Engineer: What is the target, and where does the binder sit on it?

Analyst: It is a DUF4923 domain-containing protein from Bacteroidales. The site consists mostly of beta strands, along with nearby loops. All structures and binding effects here are computed estimates, and only experiments could confirm them.

Engineer: The target sequence is: MIAFAACGSDDGISPIKRWTGTNDISDFQAYVGATGGAKPITYALDTMGRIDSARNAFYTRKMNSVYNADLFKEMSVYFNEDKVTYVDSMGYYKIVSTYHFKDDSLFVLKGGNKDLFIAMGNMDTLYRTKGYARYISPKTGNDTTSYHDFPLTPEIVARLAGFSGTAAMTNTGDTIVWLNAKYIFK

The starting minibinder, 90 residues long, is: MELFLIKKRDYTFLINADRGTIRSYPPDQEVELLKPSDDEEMKEKLTRALERMPDEELDEKASKFMGPDPEGYFYLDEEGRIHISDTRRR

A model of the two together, with the target as the first chain:
């Protein structure tokens, strides 16, 4: 059995909860390079004003691989005294970290006694936004992915791709794609 | 899933050989394999590869890919050296 049972309030162990995403992968946003700087991808529409499903499927597949590579997003979580425990969804490993709450936010220690912000809320309900980004350049062959513990904007994603901002993305075909996924632990 | 925990200095590395990913943890985080791989040959290869990494590179890579996110991608070259980056090798 991999499941973690909460015994009650007196033992300091919280009920076992999962971080679950509340976003549809199709909620991604994308910019493509253009002479005057990157522009949002407006979905190509047919003559009836409907969304071009092939173009959407391409970007959805690209974002889906980044999103599914993040194993942390679906881990089971519980608290015991000053420790938070994460267990992967398949029960292969667990991580125990020291945590604390400050200003309605959850932090864990990340080496050298530095705090890493994880989520907002309390032990009963946590809210986290994770940013998933991908940069594709067919001309150079670059295809890089990343995920972050903060919401993404077009300017941030352009900088993650190595540009000074969207205005510097002047080559057609260079594409940034990102998703801000919201997670609720309950 | 083929998971390995390899310690070098004060870092613990969690390596997923099936996905080609690697993540580090500092000593103040406890990491435990619940279903450890029994592939001793691969564990030895990964241990040797991390032992060969220069200290400056080790600190850089461990800090960059320190849990809980993000993960790094790794591969072993023909000489047994480990290479870790933020992009998957093709």

With that as the parent sequence, what does Y25Q in the third strand do?

Analyst: The mutant is about as likely to bind, by the model. Binder Tyr25 rests against target Ile95, while glutamine finds no steady partner. The following loop shifts its contacts along target Leu109 to Gly111, which may compensate. The parent sequence stays.

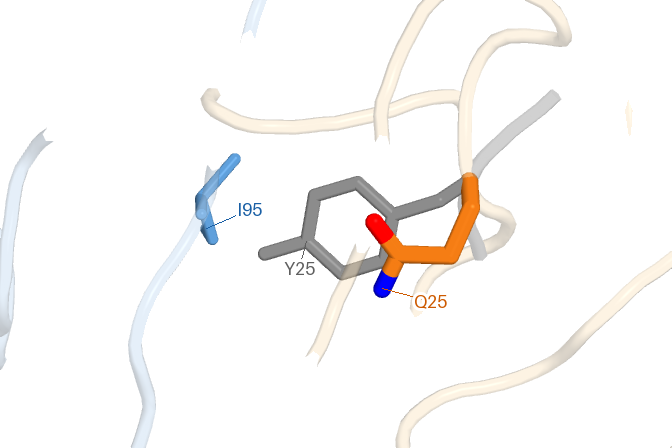
Y25Q is shown beside target Ile95, with the old side chain in gray, the new one in orange and the target in blue. Throughout, dashed lines are the polar contacts of just the one model drawn; the text counts only contacts that most of the models share.

Engineer: What about the loop substitution E71Y?

Analyst: The predicted chance of binding hardly moves. Binder Glu71 only grazes target Ala69 and Tyr147, and tyrosine makes no lasting contact, while binder Pro70 slips off target Tyr147. The ring seems to have nothing to settle against, and it is not kept.

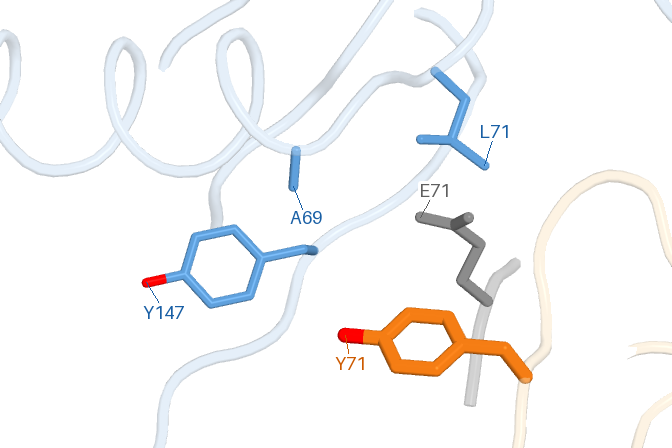
E71Y is shown with target Ala69, Leu71 and Tyr147.

Engineer: And L14F, in the second strand?

Analyst: The model finds binding neither more nor less likely, so leucine stays. Both side chains lie against target Tyr93, suggesting that either hydrophobic group serves there.

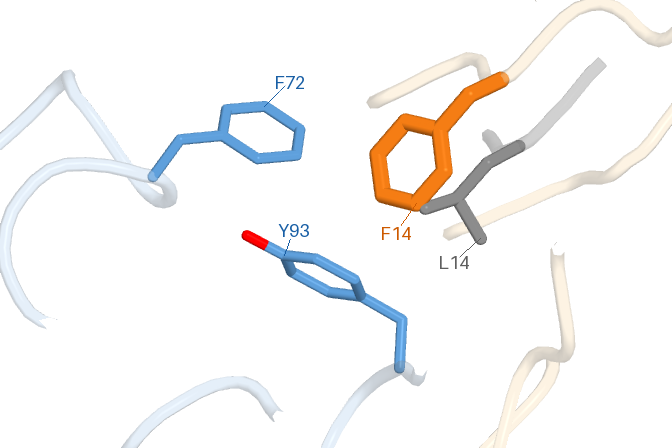
L14F appears beside target Phe72 and Tyr93.

Engineer: How does E30V+L33W, in the fourth strand, fare?

Analyst: This mutant is less likely to bind, by the model, and is dropped. In the parent sequence, Glu30 forms a backbone hydrogen bond with target Val96, and Leu33 brushes target Tyr92 and Tyr93. The mutant cannot be placed reliably on the target, so contacts cannot explain the decline or assign it to either substitution.

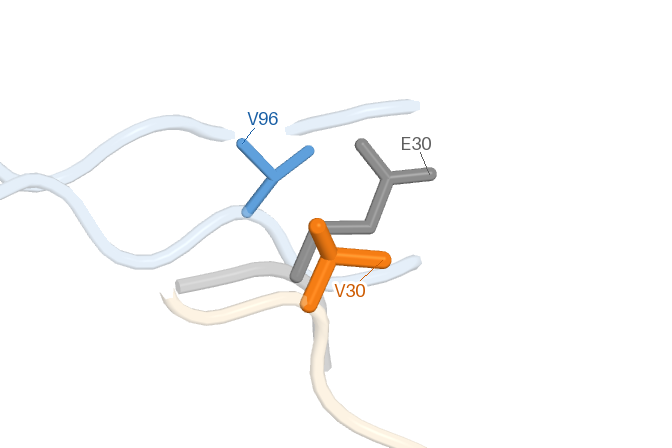
E30V is shown with target Val96.

Engineer: What happens with R90N, at the C-terminus?

Analyst: Binding becomes more likely in the prediction. Binder Arg90 has no stable partner, whereas Asn90 makes a backbone-to-backbone hydrogen bond with target Asp143. Since that bond uses the main chain, asparagine may help by letting the tail lie along the target strand. R90N joins the parent sequence.

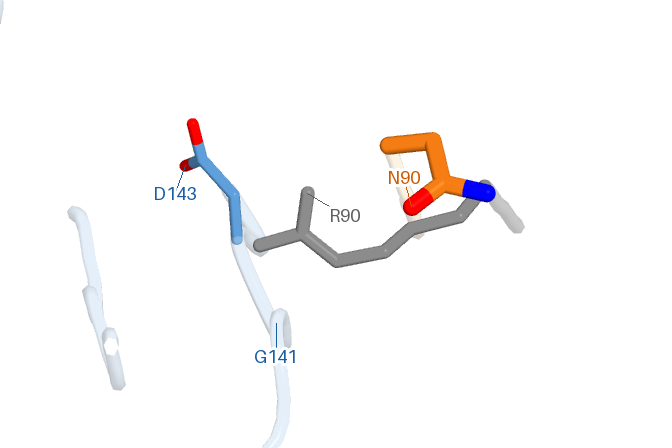
R90N is shown near target Gly141 and Asp143, with the old binder laid onto the new pose.

Engineer: What about Y73I+R88L, in the fifth and seventh strands?

Analyst: The model makes this mutant less likely to bind. Binder Tyr73 leans on target Ser146, a contact isoleucine loses. Binder Arg88 shares a backbone hydrogen bond with target Thr145, while leucine only skims target Thr145 and Val66. Either loss could loosen this side of the interface, and neither substitution is kept.

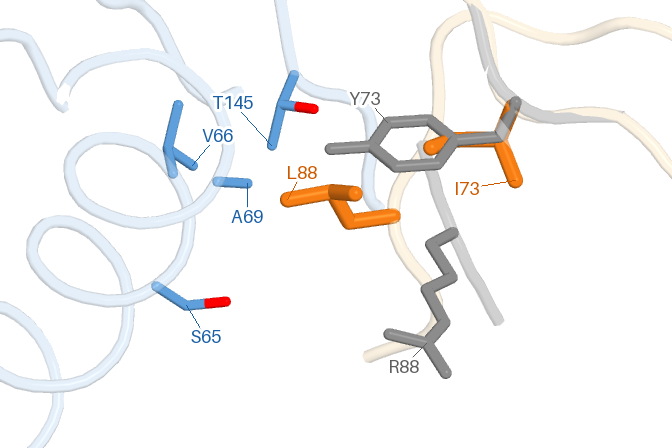
Y73I+R88L is shown with target Ser65, Val66, Ala69 and Thr145, with the old binder laid onto the new pose.

Engineer: And P26G+D69F, both in loops?

Analyst: That pair is more likely to bind, by the model. Binder Asp69 scarcely reaches target Asp149 and Phe150, but Phe69 nestles among target Trp19, Tyr86, Ile118 and Arg128. Such a largely aromatic and aliphatic patch should suit a phenyl ring better than a carboxylate. Binder Gly26 touches target Lys110 less than proline does, while binder Pro27 and Asp28 gain contact with target Gly111. The ring is a plausible cause, though glycine's flexibility may also contribute. Both carry forward.

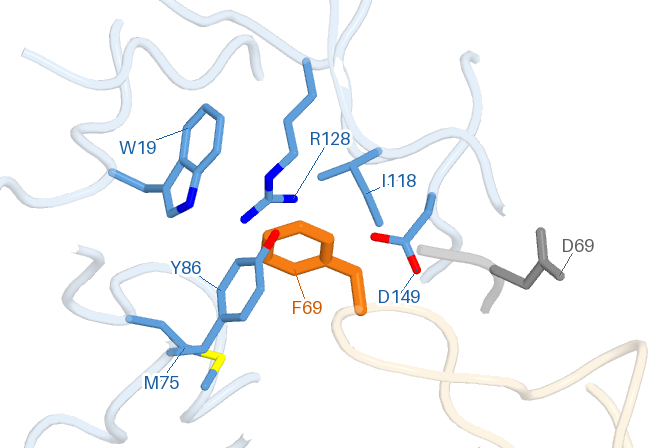
D69F is shown with target Trp19, Tyr86, Ile118, Arg128 and Asp149, with the old binder laid onto the new pose.

Engineer: How does P27I+L33Y compare?

Analyst: Predicted binding is less likely, so the parent sequence stands. Binder Pro27 fits against target Gly111, where isoleucine makes only glancing contact. Binder Tyr33, like leucine, hardly meets target Tyr92. Losing proline may alter the loop's shape, but the ring at position 33 could also be responsible.

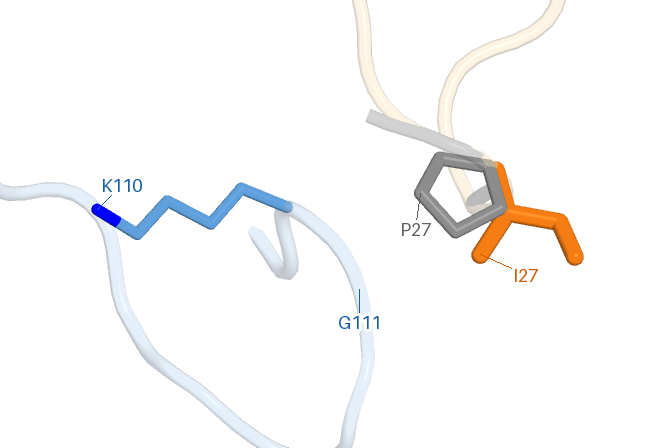
P27I appears beside target Lys110 and Gly111.

Engineer: What does Y25F+D28E do?

Analyst: It is more likely to bind, according to the model, and becomes the parent sequence. Binder Phe25 keeps the contact with target Ile95 without a hydroxyl. In the loop, binder Glu28 still lies against target Leu109 and Gly111 and adds a backbone hydrogen bond with target Lys110. Binder Arg23 and Glu30 also gain packing against target Tyr93 and Val96, respectively. The whole segment may sit more snugly, though neither substitution can take the credit alone.

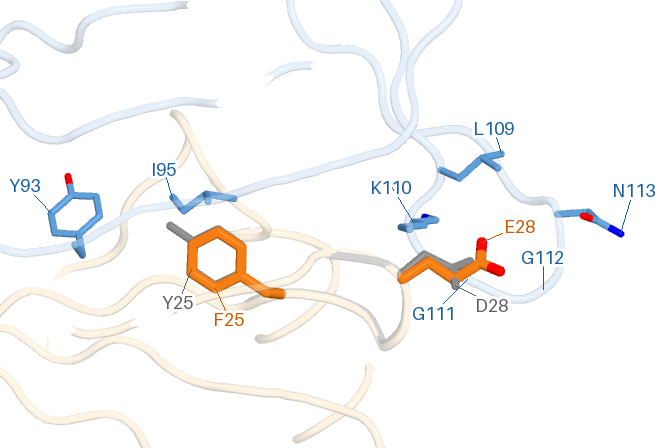
Y25F+D28E is shown with target Tyr93, Ile95 and Leu109 through Asn113.

Engineer: And V31Q+K35Q, in the fourth strand and the loop after it?

Analyst: By the model, the mutant is far less likely to bind. Binder Val31 makes hydrophobic contact with target Ile95, which polar glutamine largely gives up. Binder Lys35 hydrogen-bonds to the backbones of target Met90 and Tyr92, and Gln35 loses both bonds, merely resting on that tyrosine. The bond between binder Glu28 and target Lys110 goes too. The pair seems to disturb a long stretch of the interface and is discarded.

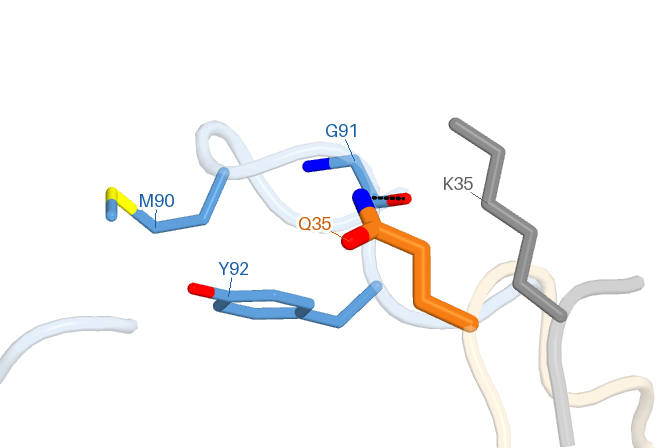
K35Q is shown with target Met90, Gly91 and Tyr92.

Engineer: What about L33F by itself?

Analyst: Binding is less likely in the model, so leucine remains. Phenylalanine makes fuller contact with target Tyr93, but binder Glu30 loses its packing against target Val96, and binder Phe69 parts from target Met75. An aromatic ring here may shift the binder's seating, which would also fit the tryptophan and tyrosine mutants, although each of those has a second substitution.

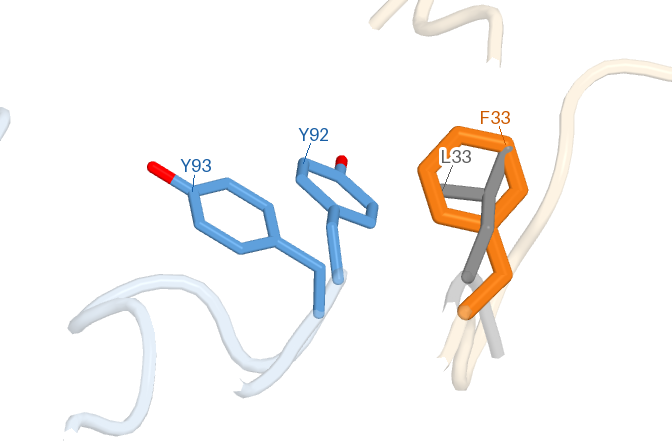
L33F appears beside target Tyr92 and Tyr93.

Engineer: How does L3M, in the first strand, fare?

Analyst: Its computed likelihood of binding is essentially unchanged. Binder Leu3 touches target Tyr92, and the longer methionine reaches target Tyr93 as well. The added contact brings no clear benefit, and the parent sequence stays.

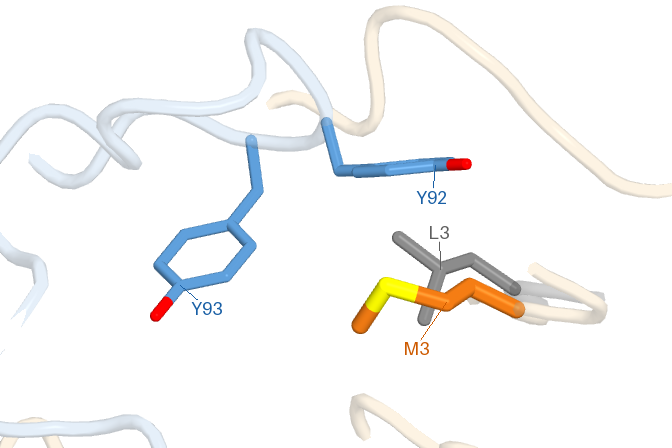
L3M is shown with target Tyr92 and Tyr93.

Engineer: And R23Q, in the third strand?

Analyst: Mutant and parent sequence are about equally likely to bind, by the model. Binder Arg23 lies against target Tyr93 and hydrogen-bonds to it, while glutamine scarcely reaches it. That interaction appears dispensable, though arginine is retained.

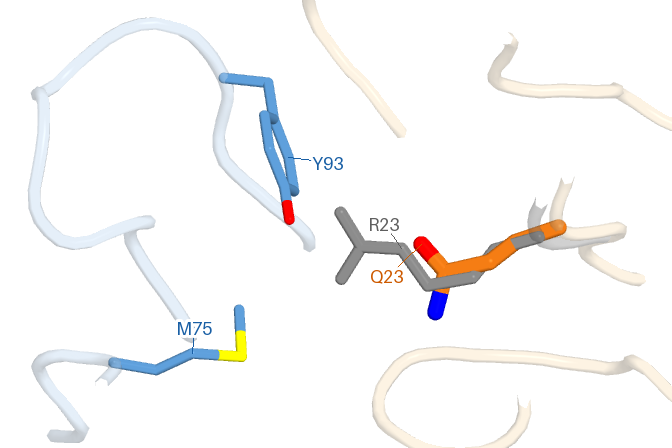
R23Q is shown near target Met75 and Tyr93.

Engineer: What happens with P68F+T87R?

Analyst: The model rates it much less likely to bind, and it is set aside. In its loop, binder Pro68 sits against target Tyr86 and Ile118, whereas phenylalanine meets target Tyr86, Ile95, Ser97 and Val108. In the seventh strand, binder Thr87 contacts target Thr144, but arginine bonds to the backbone of target Leu160 instead. Meanwhile, binder Pro27 and Glu28 lose target Gly111, and the backbone bond to target Lys110 breaks. Either larger side chain may gain its contacts at the expense of the existing fit.

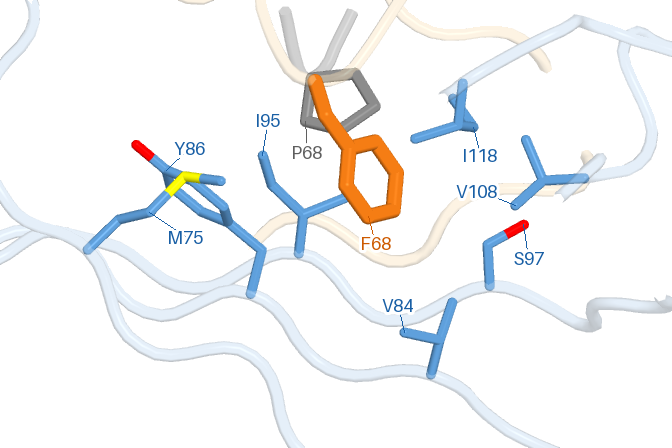
P68F is shown with target Tyr86, Ile95, Ser97, Val108 and Ile118.

Engineer: What about the loop substitutions L34V+F69W?

Analyst: Together they make binding less likely, by the model. Binder Val34 keeps leucine's backbone bond and packing with target Tyr92, but the shorter side chain loses target Tyr93. Binder Trp69 retains target Tyr86, Ile118 and Arg128, trading Phe72 and Met75 for Trp19. Shape may matter at either position, and neither substitution is kept.

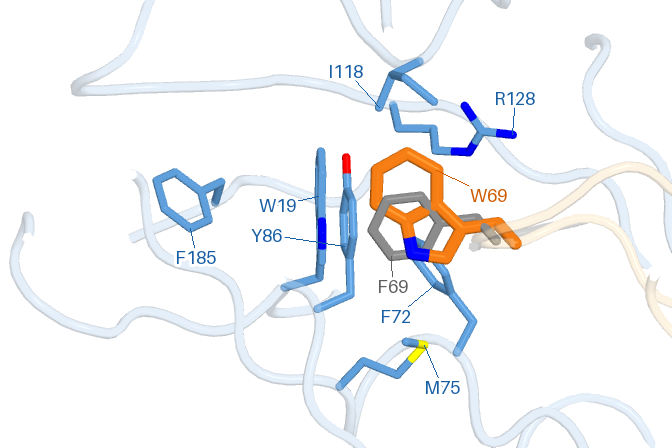
F69W is shown among target Trp19, Phe72, Met75, Tyr86, Ile118 and Arg128.

Engineer: Which design ranks highest overall?

Analyst: The one carrying Y25F+P26G+D28E+D69F+R90N. By the model, it is far more likely to bind than the starting design, and its interface is predicted with confidence.

Its sequence is: MELFLIKKRDYTFLINADRGTIRSFGPEQEVELLKPSDDEEMKEKLTRALERMPDEELDEKASKFMGPFPEGYFYLDEEGRIHISDTRRN

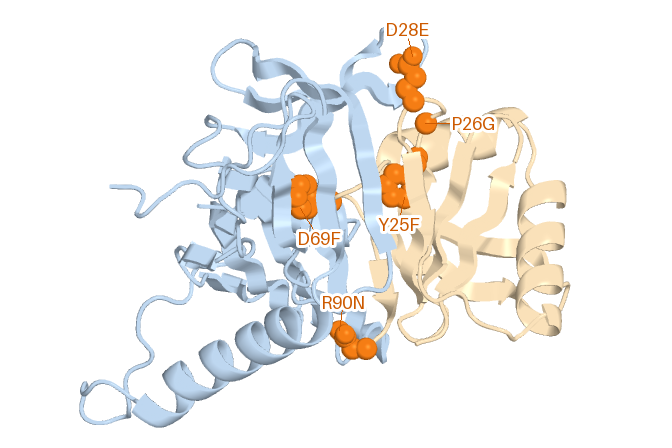
The whole final complex has the target in pale blue and the binder in pale orange, with side chains that differ from the start as orange spheres.

Engineer: So what does this target want from a binder?

Analyst: The predictions favor two stretches of backbone pairing, supported by hydrophobic packing. In one, binder Glu28, Glu30 and Glu32 pair with target Lys110, Val96 and Lys94, and binder Leu34 and Lys35 with target Tyr92. In the other, binder Asp86, Arg88 and Asn90 pair with target Tyr147, Thr145 and Asp143.

For binder side chains, they favor phenylalanine at 69 and compact proline at 68 against target Tyr86 and Ile118, nonpolar valine at 31 against target Ile95, and leucine at 34 and lysine at 35 by target Tyr92. They also favor a Gly26, Pro27, Glu28 loop in the binder and asparagine over arginine at 90. Apart from position 90, these preferences rest on paired substitutions. Binder positions 3, 14, 23, 25 and 71 tolerate the replacements tried.

The predictions weigh against aromatic rings at binder position 33, against added bulk at 68 and 87 together, and against changes that cost backbone hydrogen bonds, even when new side-chain contacts appear.